Biochemist: Which surface of the SMI1/KNR4 family protein from Bacillales does this minibinder cover?

The target sequence is MDWIFESINNGVTNEEIVAAQAKLGVLLPNDFLELMKKSNGGYINYDKRAFPIDFNIESGDAFIEVEEIMGVHEEGILLSEYLIQEWDLPRNLVLFAGSGHAWLGFNYEGRDIPNVVYVEPDDGGDGNNFHVIAETFTEFISKLDDPDKYFD

The starting binder is RILEAEPIDLSKAKSDEEIQRLADAFIAKSLKKYADLAYVHQEFLDDNGRLVTYALYFHNKNQ

Folding the sequences together gives this model.
Amino acid sequence: MDWIFESINNGVTNEEIVAAQAKLGVLLPNDFLELMKKSNGGYINYDKRAFPIDFNIESGDAFIEVEEIMGVHEEGILLSEYLIQEWDLPRNLVLFAGSGHAWLGFNYEGRDIPNVVYVEPDDGGDGNNFHVIAETFTEFISKLDDPDKYFD
Amino acid sequence: RILEAEPIDLSKAKSDEEIQRLADAFIAKSLKKYADLAYVHQEFLDDNGRLVTYALYFHNKNQ
């Protein structure tokens, strides 16, 4: 997995991982945890903040902007239950990136090993705009690209 | 869904024999505490492949 962080935070500890997984009720993907052990979340290098897409999103952009990976802590992925309720998102997600109207997460619906999804709030009662964008966290990271390539 | 988790810190054990003995005692105690649940385990290794944390995660038997 290529290094994506512009700076290094302290890595998550094994005890923190165990407590977080118990609180979330799921096992987190090993590839995500290996990254969090090296830096527990953080801001992404400016040239790696675009995830290219071929589906429509609320912003109208041809990519999803990803500024930060949320770490394994109370101000990161452990906010998932609160954020799901606050933004009317589907159940069974662990959110690792996003804000407001654009969220990225691990999708555990019918799965022990999650895939990676993009989701928007259920605005107007028409359901969530929901897309599987990668089968693994490693695949998701590998597709992050320079946003400058996507402005015409 | 994980209902409970039990970790043990093995980083201060002085030998592989002590690691095994501590882990075995921990497992026996934890399985007795949660006898009605199913479980999975997780091993955490250091950069040298040494076991430094061992964890049990307990869930309902039909998951």

Structural biologist: Mainly the target's helix running from Asn14 to Leu24 and the following loop, Gly25 to Leu27. The binder meets them with three strands and its N-terminal loop. All structures and binding outcomes here are computed predictions, not measurements.

Biochemist: Binder Phe44, on the second strand, rests against target Asn14, Ile17, Val18 and Lys37. Does Phe44Arg enhance affinity over the starting baseline?

Structural biologist: No, predicted affinity is greatly diminished, and no reliable pose emerges. A charged side chain probably suits the nonpolar isoleucine and valine poorly.

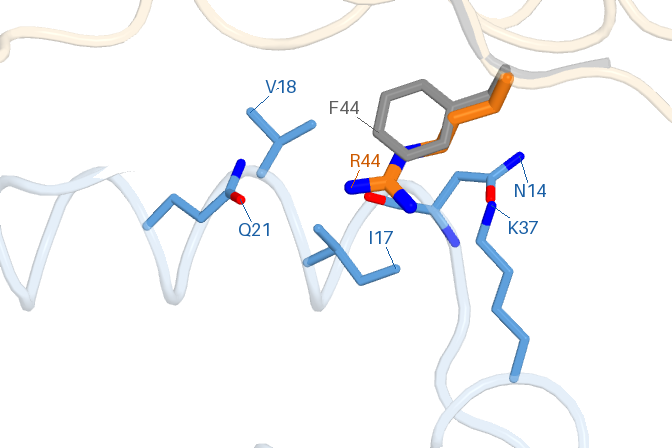
Phe44Arg overlaid on the earlier pose, with the old side chain gray, the new one orange, and target Asn14, Ile17, Val18, Gln21 and Lys37 blue. Here and below, any dashes link polar atoms that lie close in one sampled model; some don't hold up in repeat predictions, and the text doesn't count them.

Biochemist: Binder Ala5, on the first strand, grazes target Val18 and Ala22. Does binding rise after Ala5Ser?

Structural biologist: No, it is predicted to fall. Serine grazes the same pair, and binder Arg1 gains contact with target Gly25. A hydroxyl may be unwelcome beside those nonpolar side chains.

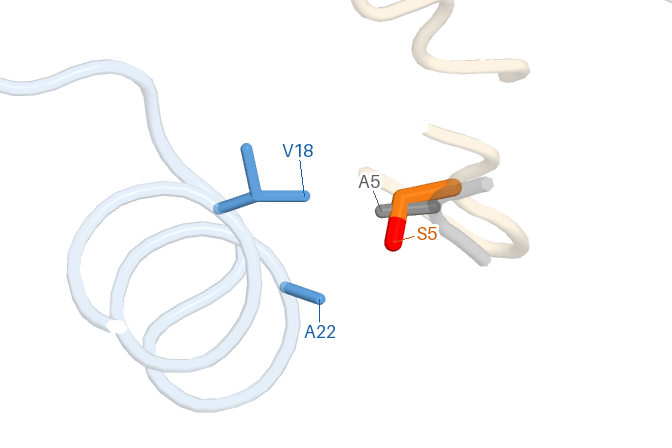
Ala5Ser beside target Val18 and Ala22.

Biochemist: Phe44Met replaces the binder's ring against target Ile17 and Val18. Is this mutant tighter or looser than the baseline?

Structural biologist: Looser, as modelled, with no dependable placement. Methionine is nonpolar too, so the ring's shape seems to matter.

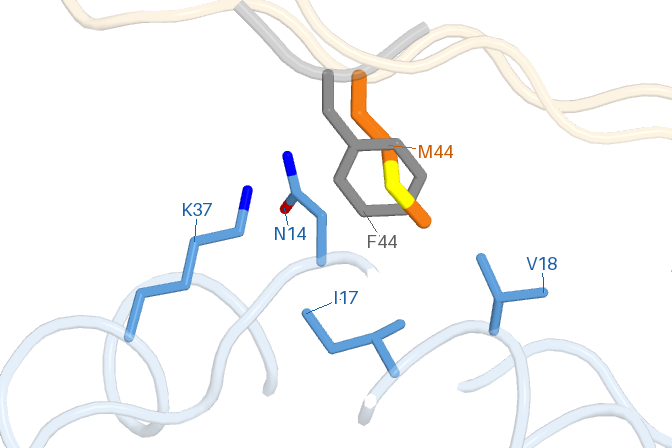
Phe44Met with target Asn14, Ile17, Val18 and Lys37.

Biochemist: With Phe44His at that same patch, is binding tightened or loosened?

Structural biologist: Greatly loosened, by the look of the prediction, and the pose is uncertain. A smaller, more polar ring apparently cannot stand in for phenylalanine.

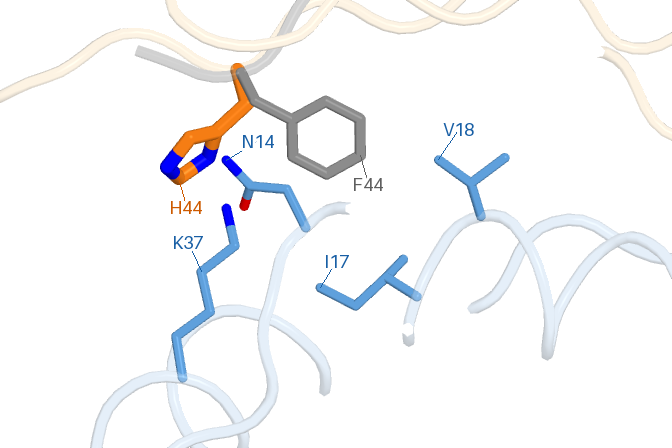
Phe44His overlaid on the earlier pose, with target Asn14, Ile17, Val18 and Lys37.

Biochemist: Ile2, in the binder's loop, lies against target Gly25, Val26 and Leu27, with a backbone hydrogen bond to the glycine. Does Ile2Lys enhance affinity?

Structural biologist: Yes, predicted affinity is enhanced, making this the baseline. Lys2 touches target Lys23 instead, while binder Leu3 meets target Gly25 and forms a backbone hydrogen bond with target Ala22. Binder Val40 reaches target Leu27, and binder Phe44 leaves target Lys37. The gain may come from the loop resettling.

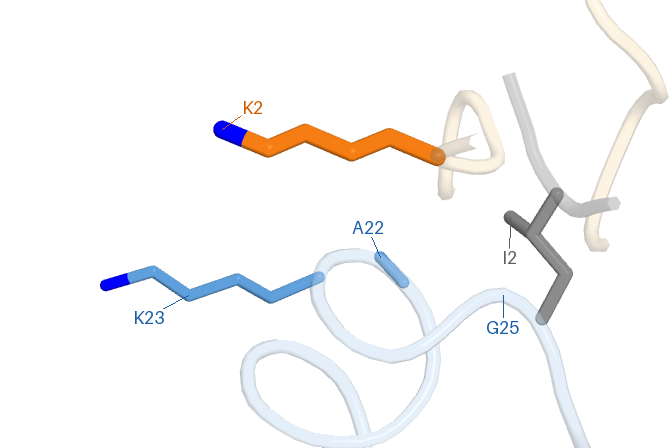
Ile2Lys with target Ala22, Lys23 and Gly25, the old binder overlaid on the new pose.

Biochemist: Binder Gln42, on the second strand, hydrogen-bonds to target Gln21. Does binding rise after Gln42Tyr?

Structural biologist: No, computed binding falls steeply, without a trustworthy pose. The bulky ring probably cannot reproduce the amide's hydrogen bond.

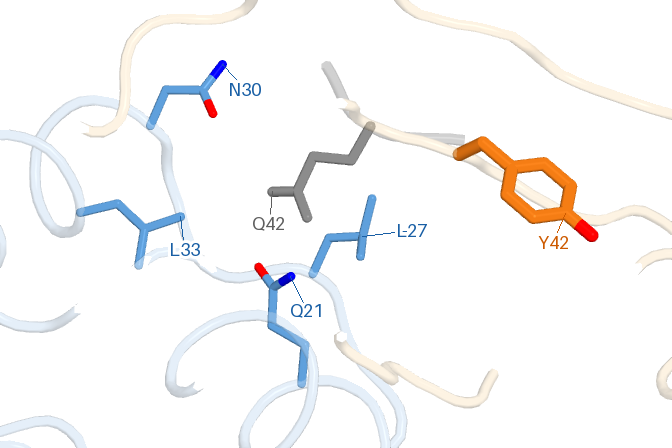
Gln42Tyr overlaid on the earlier pose, with target Gln21, Leu27, Asn30 and Leu33.

Biochemist: Binder Tyr57, on the third strand, contacts target Val18 and Leu27 and hydrogen-bonds to target Gln21. Is Tyr57Trp tighter or looser?

Structural biologist: Far looser in the prediction, with no convincing arrangement. Tryptophan lacks the hydroxyl and may be too large.

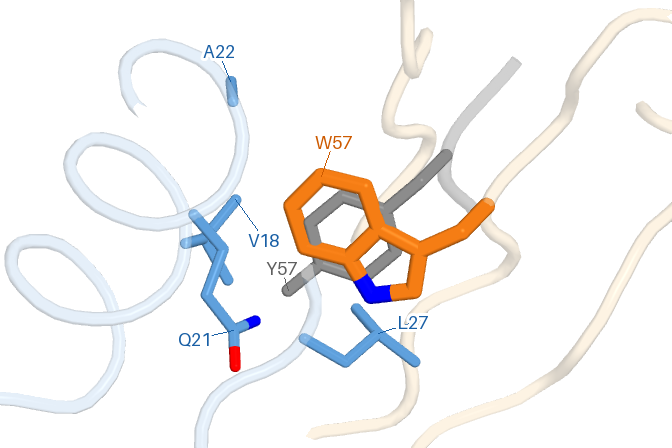
Tyr57Trp among target Val18, Gln21, Ala22 and Leu27.

Biochemist: Binder Thr53, also on that strand, touches and hydrogen-bonds to target Asn14. Does Thr53Tyr tighten or loosen binding?

Structural biologist: It tightens it, judging by the model, and joins the baseline. The hydrogen bond goes, but tyrosine spreads across target Asn14, Glu15 and Val18. Broader packing likely outweighs the loss.

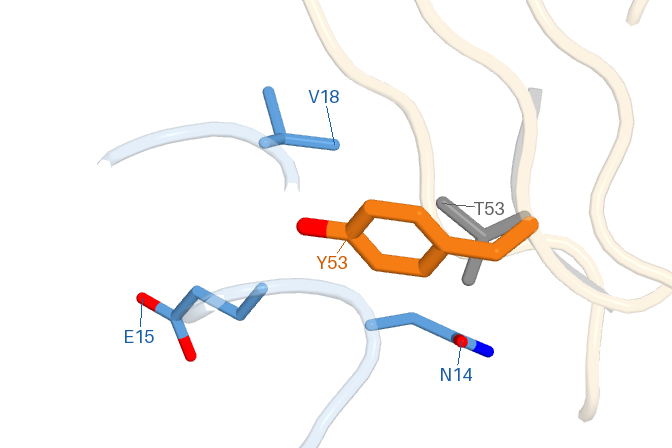
Thr53Tyr with target Asn14, Glu15 and Val18.

Biochemist: Arg1, at the binder's tip, only brushes target Leu24 and Gly25. Does Arg1Lys enhance affinity?

Structural biologist: No, predicted affinity is comparable, so arginine stays. Lysine keeps the charge and the same faint contacts, which may be why little changes.

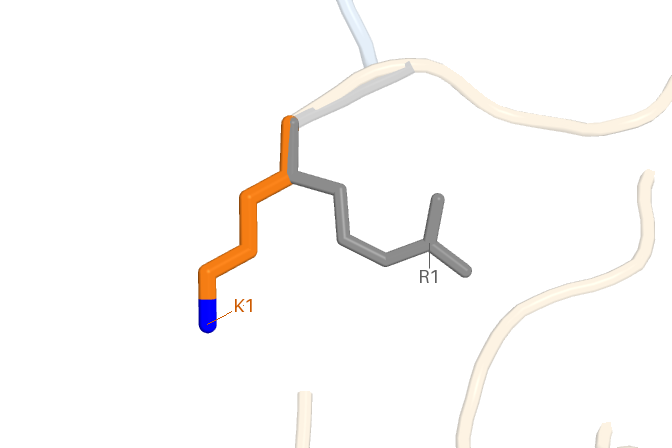
Arg1Lys, with no target residue near enough to draw.

Biochemist: Does binding rise after Arg1Ala, at that same lightly touching tip?

Structural biologist: Yes, it is predicted to rise, and the baseline takes this replacement. Ala1 skims target Ala22 and Lys23, while binder Lys2 gains a backbone hydrogen bond to target Ala22 and contact with target Gly25. A short side chain perhaps lets its neighbour settle closer.

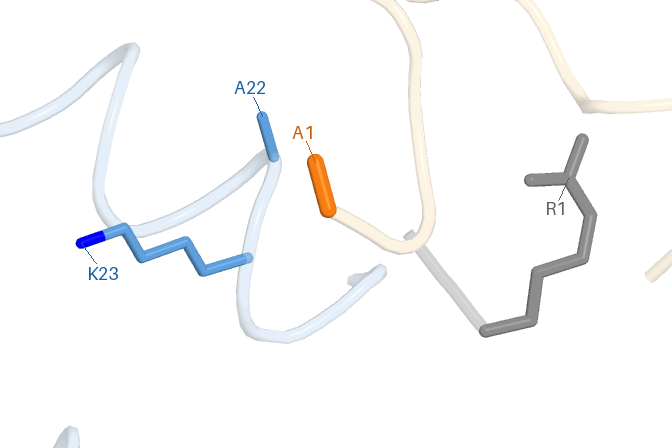
Arg1Ala with target Ala22 and Lys23, the old binder overlaid on the new pose.

Biochemist: Binder Leu3 sits against target Ala22 and Gly25, bonded to the alanine's backbone. Is Leu3Glu tighter or looser?

Structural biologist: Much looser, as computed. Glu3 keeps those contacts, but binder Lys2 loses its backbone bond and target Gly25, and binder Val40 loses target Leu27. Binder Ala1 gains a backbone bond to target Gly25, and binder Tyr57 adds packing against target Gln21 and Ala22. Placing a charge where leucine sat is probably costly.

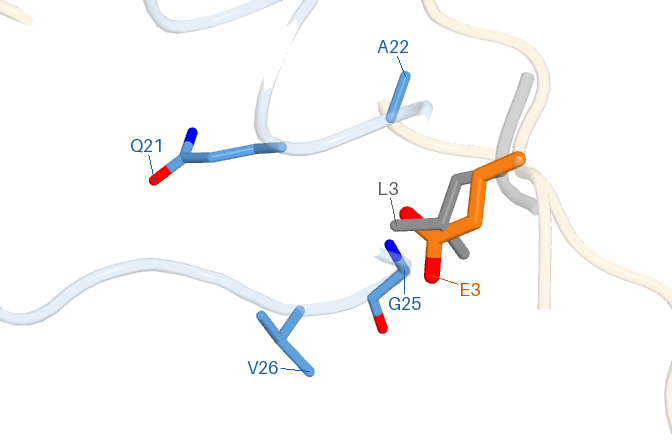
Leu3Glu with target Gln21, Ala22, Gly25 and Val26.

Biochemist: Binder Tyr53 covers target Asn14, Glu15 and Val18. With Tyr53His, is binding tightened or loosened?

Structural biologist: Loosened, the prediction suggests. Histidine reaches only target Asn14, although binder Pro7 picks up target Val18. The larger ring's coverage again seems valuable.

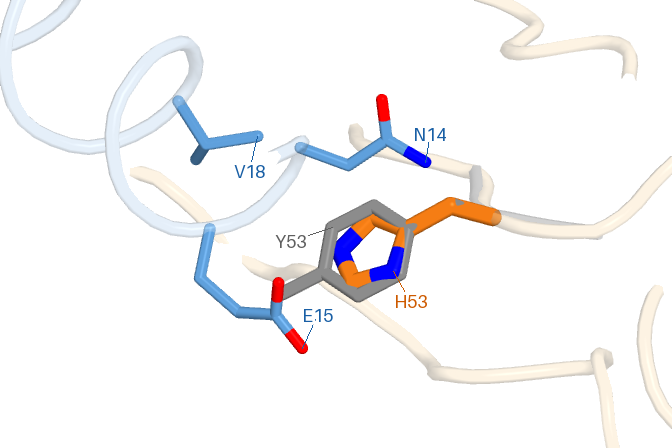
Tyr53His beside target Asn14, Glu15 and Val18.

Biochemist: Binder Lys2 now touches target Leu24 and Gly25 and bonds to the backbone of target Ala22. Does Lys2Ile enhance affinity?

Structural biologist: No, expected affinity is sharply diminished. Isoleucine returns to target Gly25 and Val26, bonding to the glycine's backbone, and binder Leu3 loses its hold on target Ala22 and Gly25. Position 2 appears to govern how the loop lies.

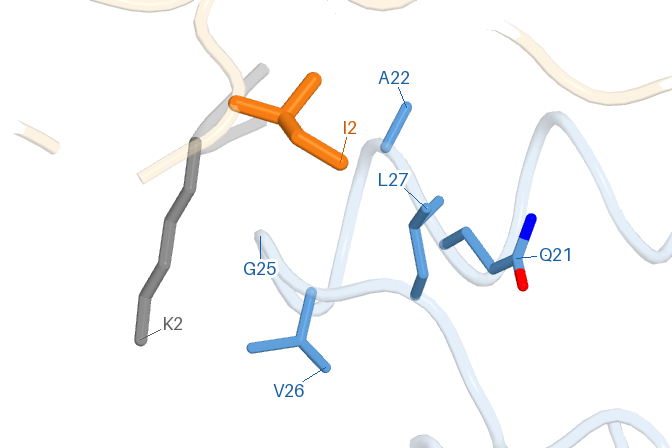
Lys2Ile with target Ala22, Gly25, Val26 and Leu27, the old binder overlaid on the new pose.

Biochemist: Binder Ala5 still scarcely reaches target Val18 and Ala22. Does binding rise after Ala5Trp?

Structural biologist: No, modelled binding falls a long way. Tryptophan presses on both, and binder Tyr57 adds packing against target Gln21 and Ala22. But binder Lys2 loses its backbone bond and target Gly25, and binder Val40 leaves target Leu27. The bulk plausibly shifts the binder out of position.

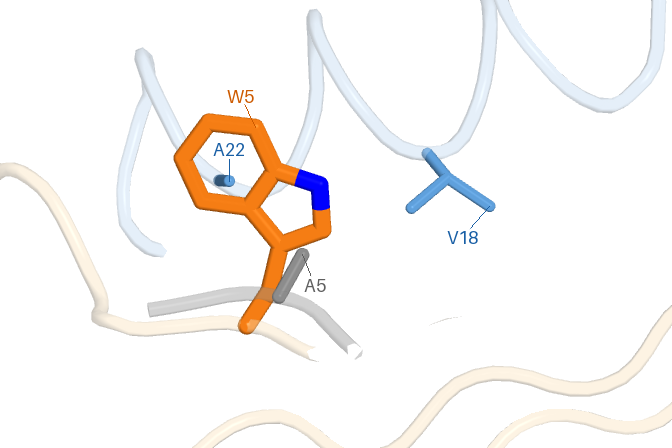
Ala5Trp with target Val18 and Ala22.

Biochemist: Binder His41, on the second strand, just grazes target Leu27. Is His41Tyr tighter or looser?

Structural biologist: Neither; predicted affinity roughly matches the baseline, which keeps histidine. Tyrosine makes the same slight contact, and binder Pro7 meets target Val18. Position 41 seems peripheral.

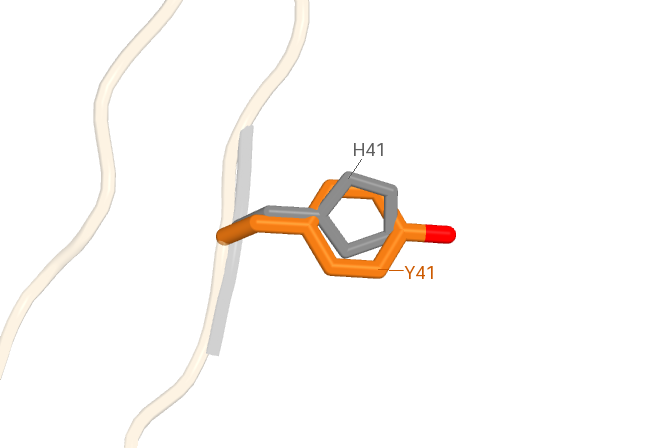
His41Tyr, with no target residue close enough to show.

Biochemist: Binder Ala55, on the third strand, rests on target Val18. Does Ala55Val tighten or loosen binding?

Structural biologist: It loosens it greatly, going by the model. Valine touches the same residue, so the contacts don't explain the drop; there may be room only for a methyl group.

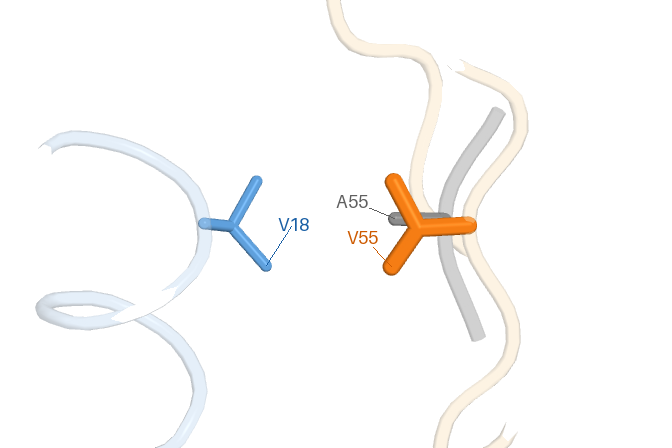
Ala55Val beside target Val18.

Biochemist: Lys2Met replaces the binder's lysine lying along target Ala22, Leu24 and Gly25. Does this mutant show enhanced affinity?

Structural biologist: No, predicted affinity is diminished. Methionine contacts target Lys23 instead and lacks the backbone bond. Similar length seems insufficient without lysine's charged end.

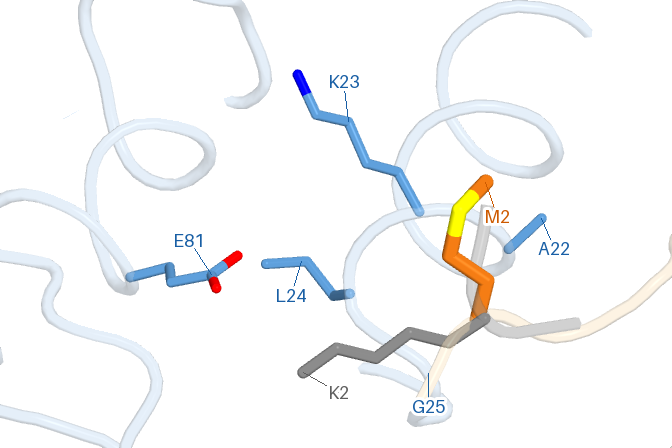
Lys2Met with target Ala22, Lys23, Leu24, Gly25 and Glu81.

Biochemist: Which design is best overall?

Structural biologist: Arg1Ala + Ile2Lys + Thr53Tyr, which has a confidently modelled interface and is predicted to bind far better than the start.

Its sequence is AKLEAEPIDLSKAKSDEEIQRLADAFIAKSLKKYADLAYVHQEFLDDNGRLVYYALYFHNKNQ

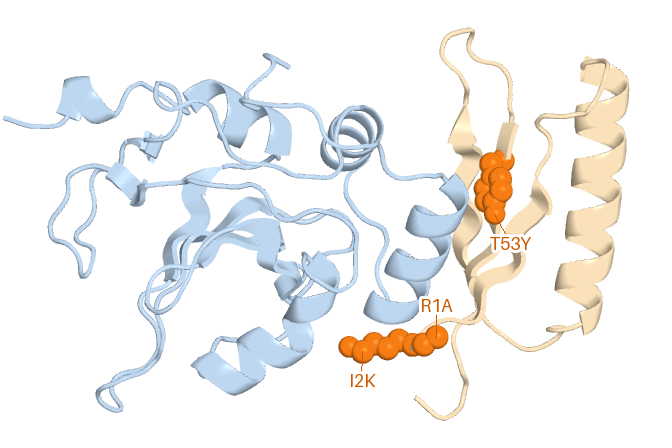
The final complex, with the target pale blue, the binder pale orange and the changed side chains as orange spheres.

Biochemist: So what does this target want from a binder?

Structural biologist: The predictions favor aromatic rings around target Val18, supplied by binder Phe44, Tyr53 and Tyr57, with small alanines at binder positions 5 and 55. Binder Gln42 and Tyr57 offer hydrogen bonds to target Gln21, and binder Val40 covers target Leu27. In the binder's loop, they favor a small Ala1, a charged Lys2 and a nonpolar Leu3, the latter two bonding to the backbone of target Ala22.

On the binder, they argue against extra bulk at 5, 42, 55 or 57, serine at 5, nonpolar replacements at 2, an acid at 3, a smaller side chain at 53, and polar or flexible substitutes for Phe44.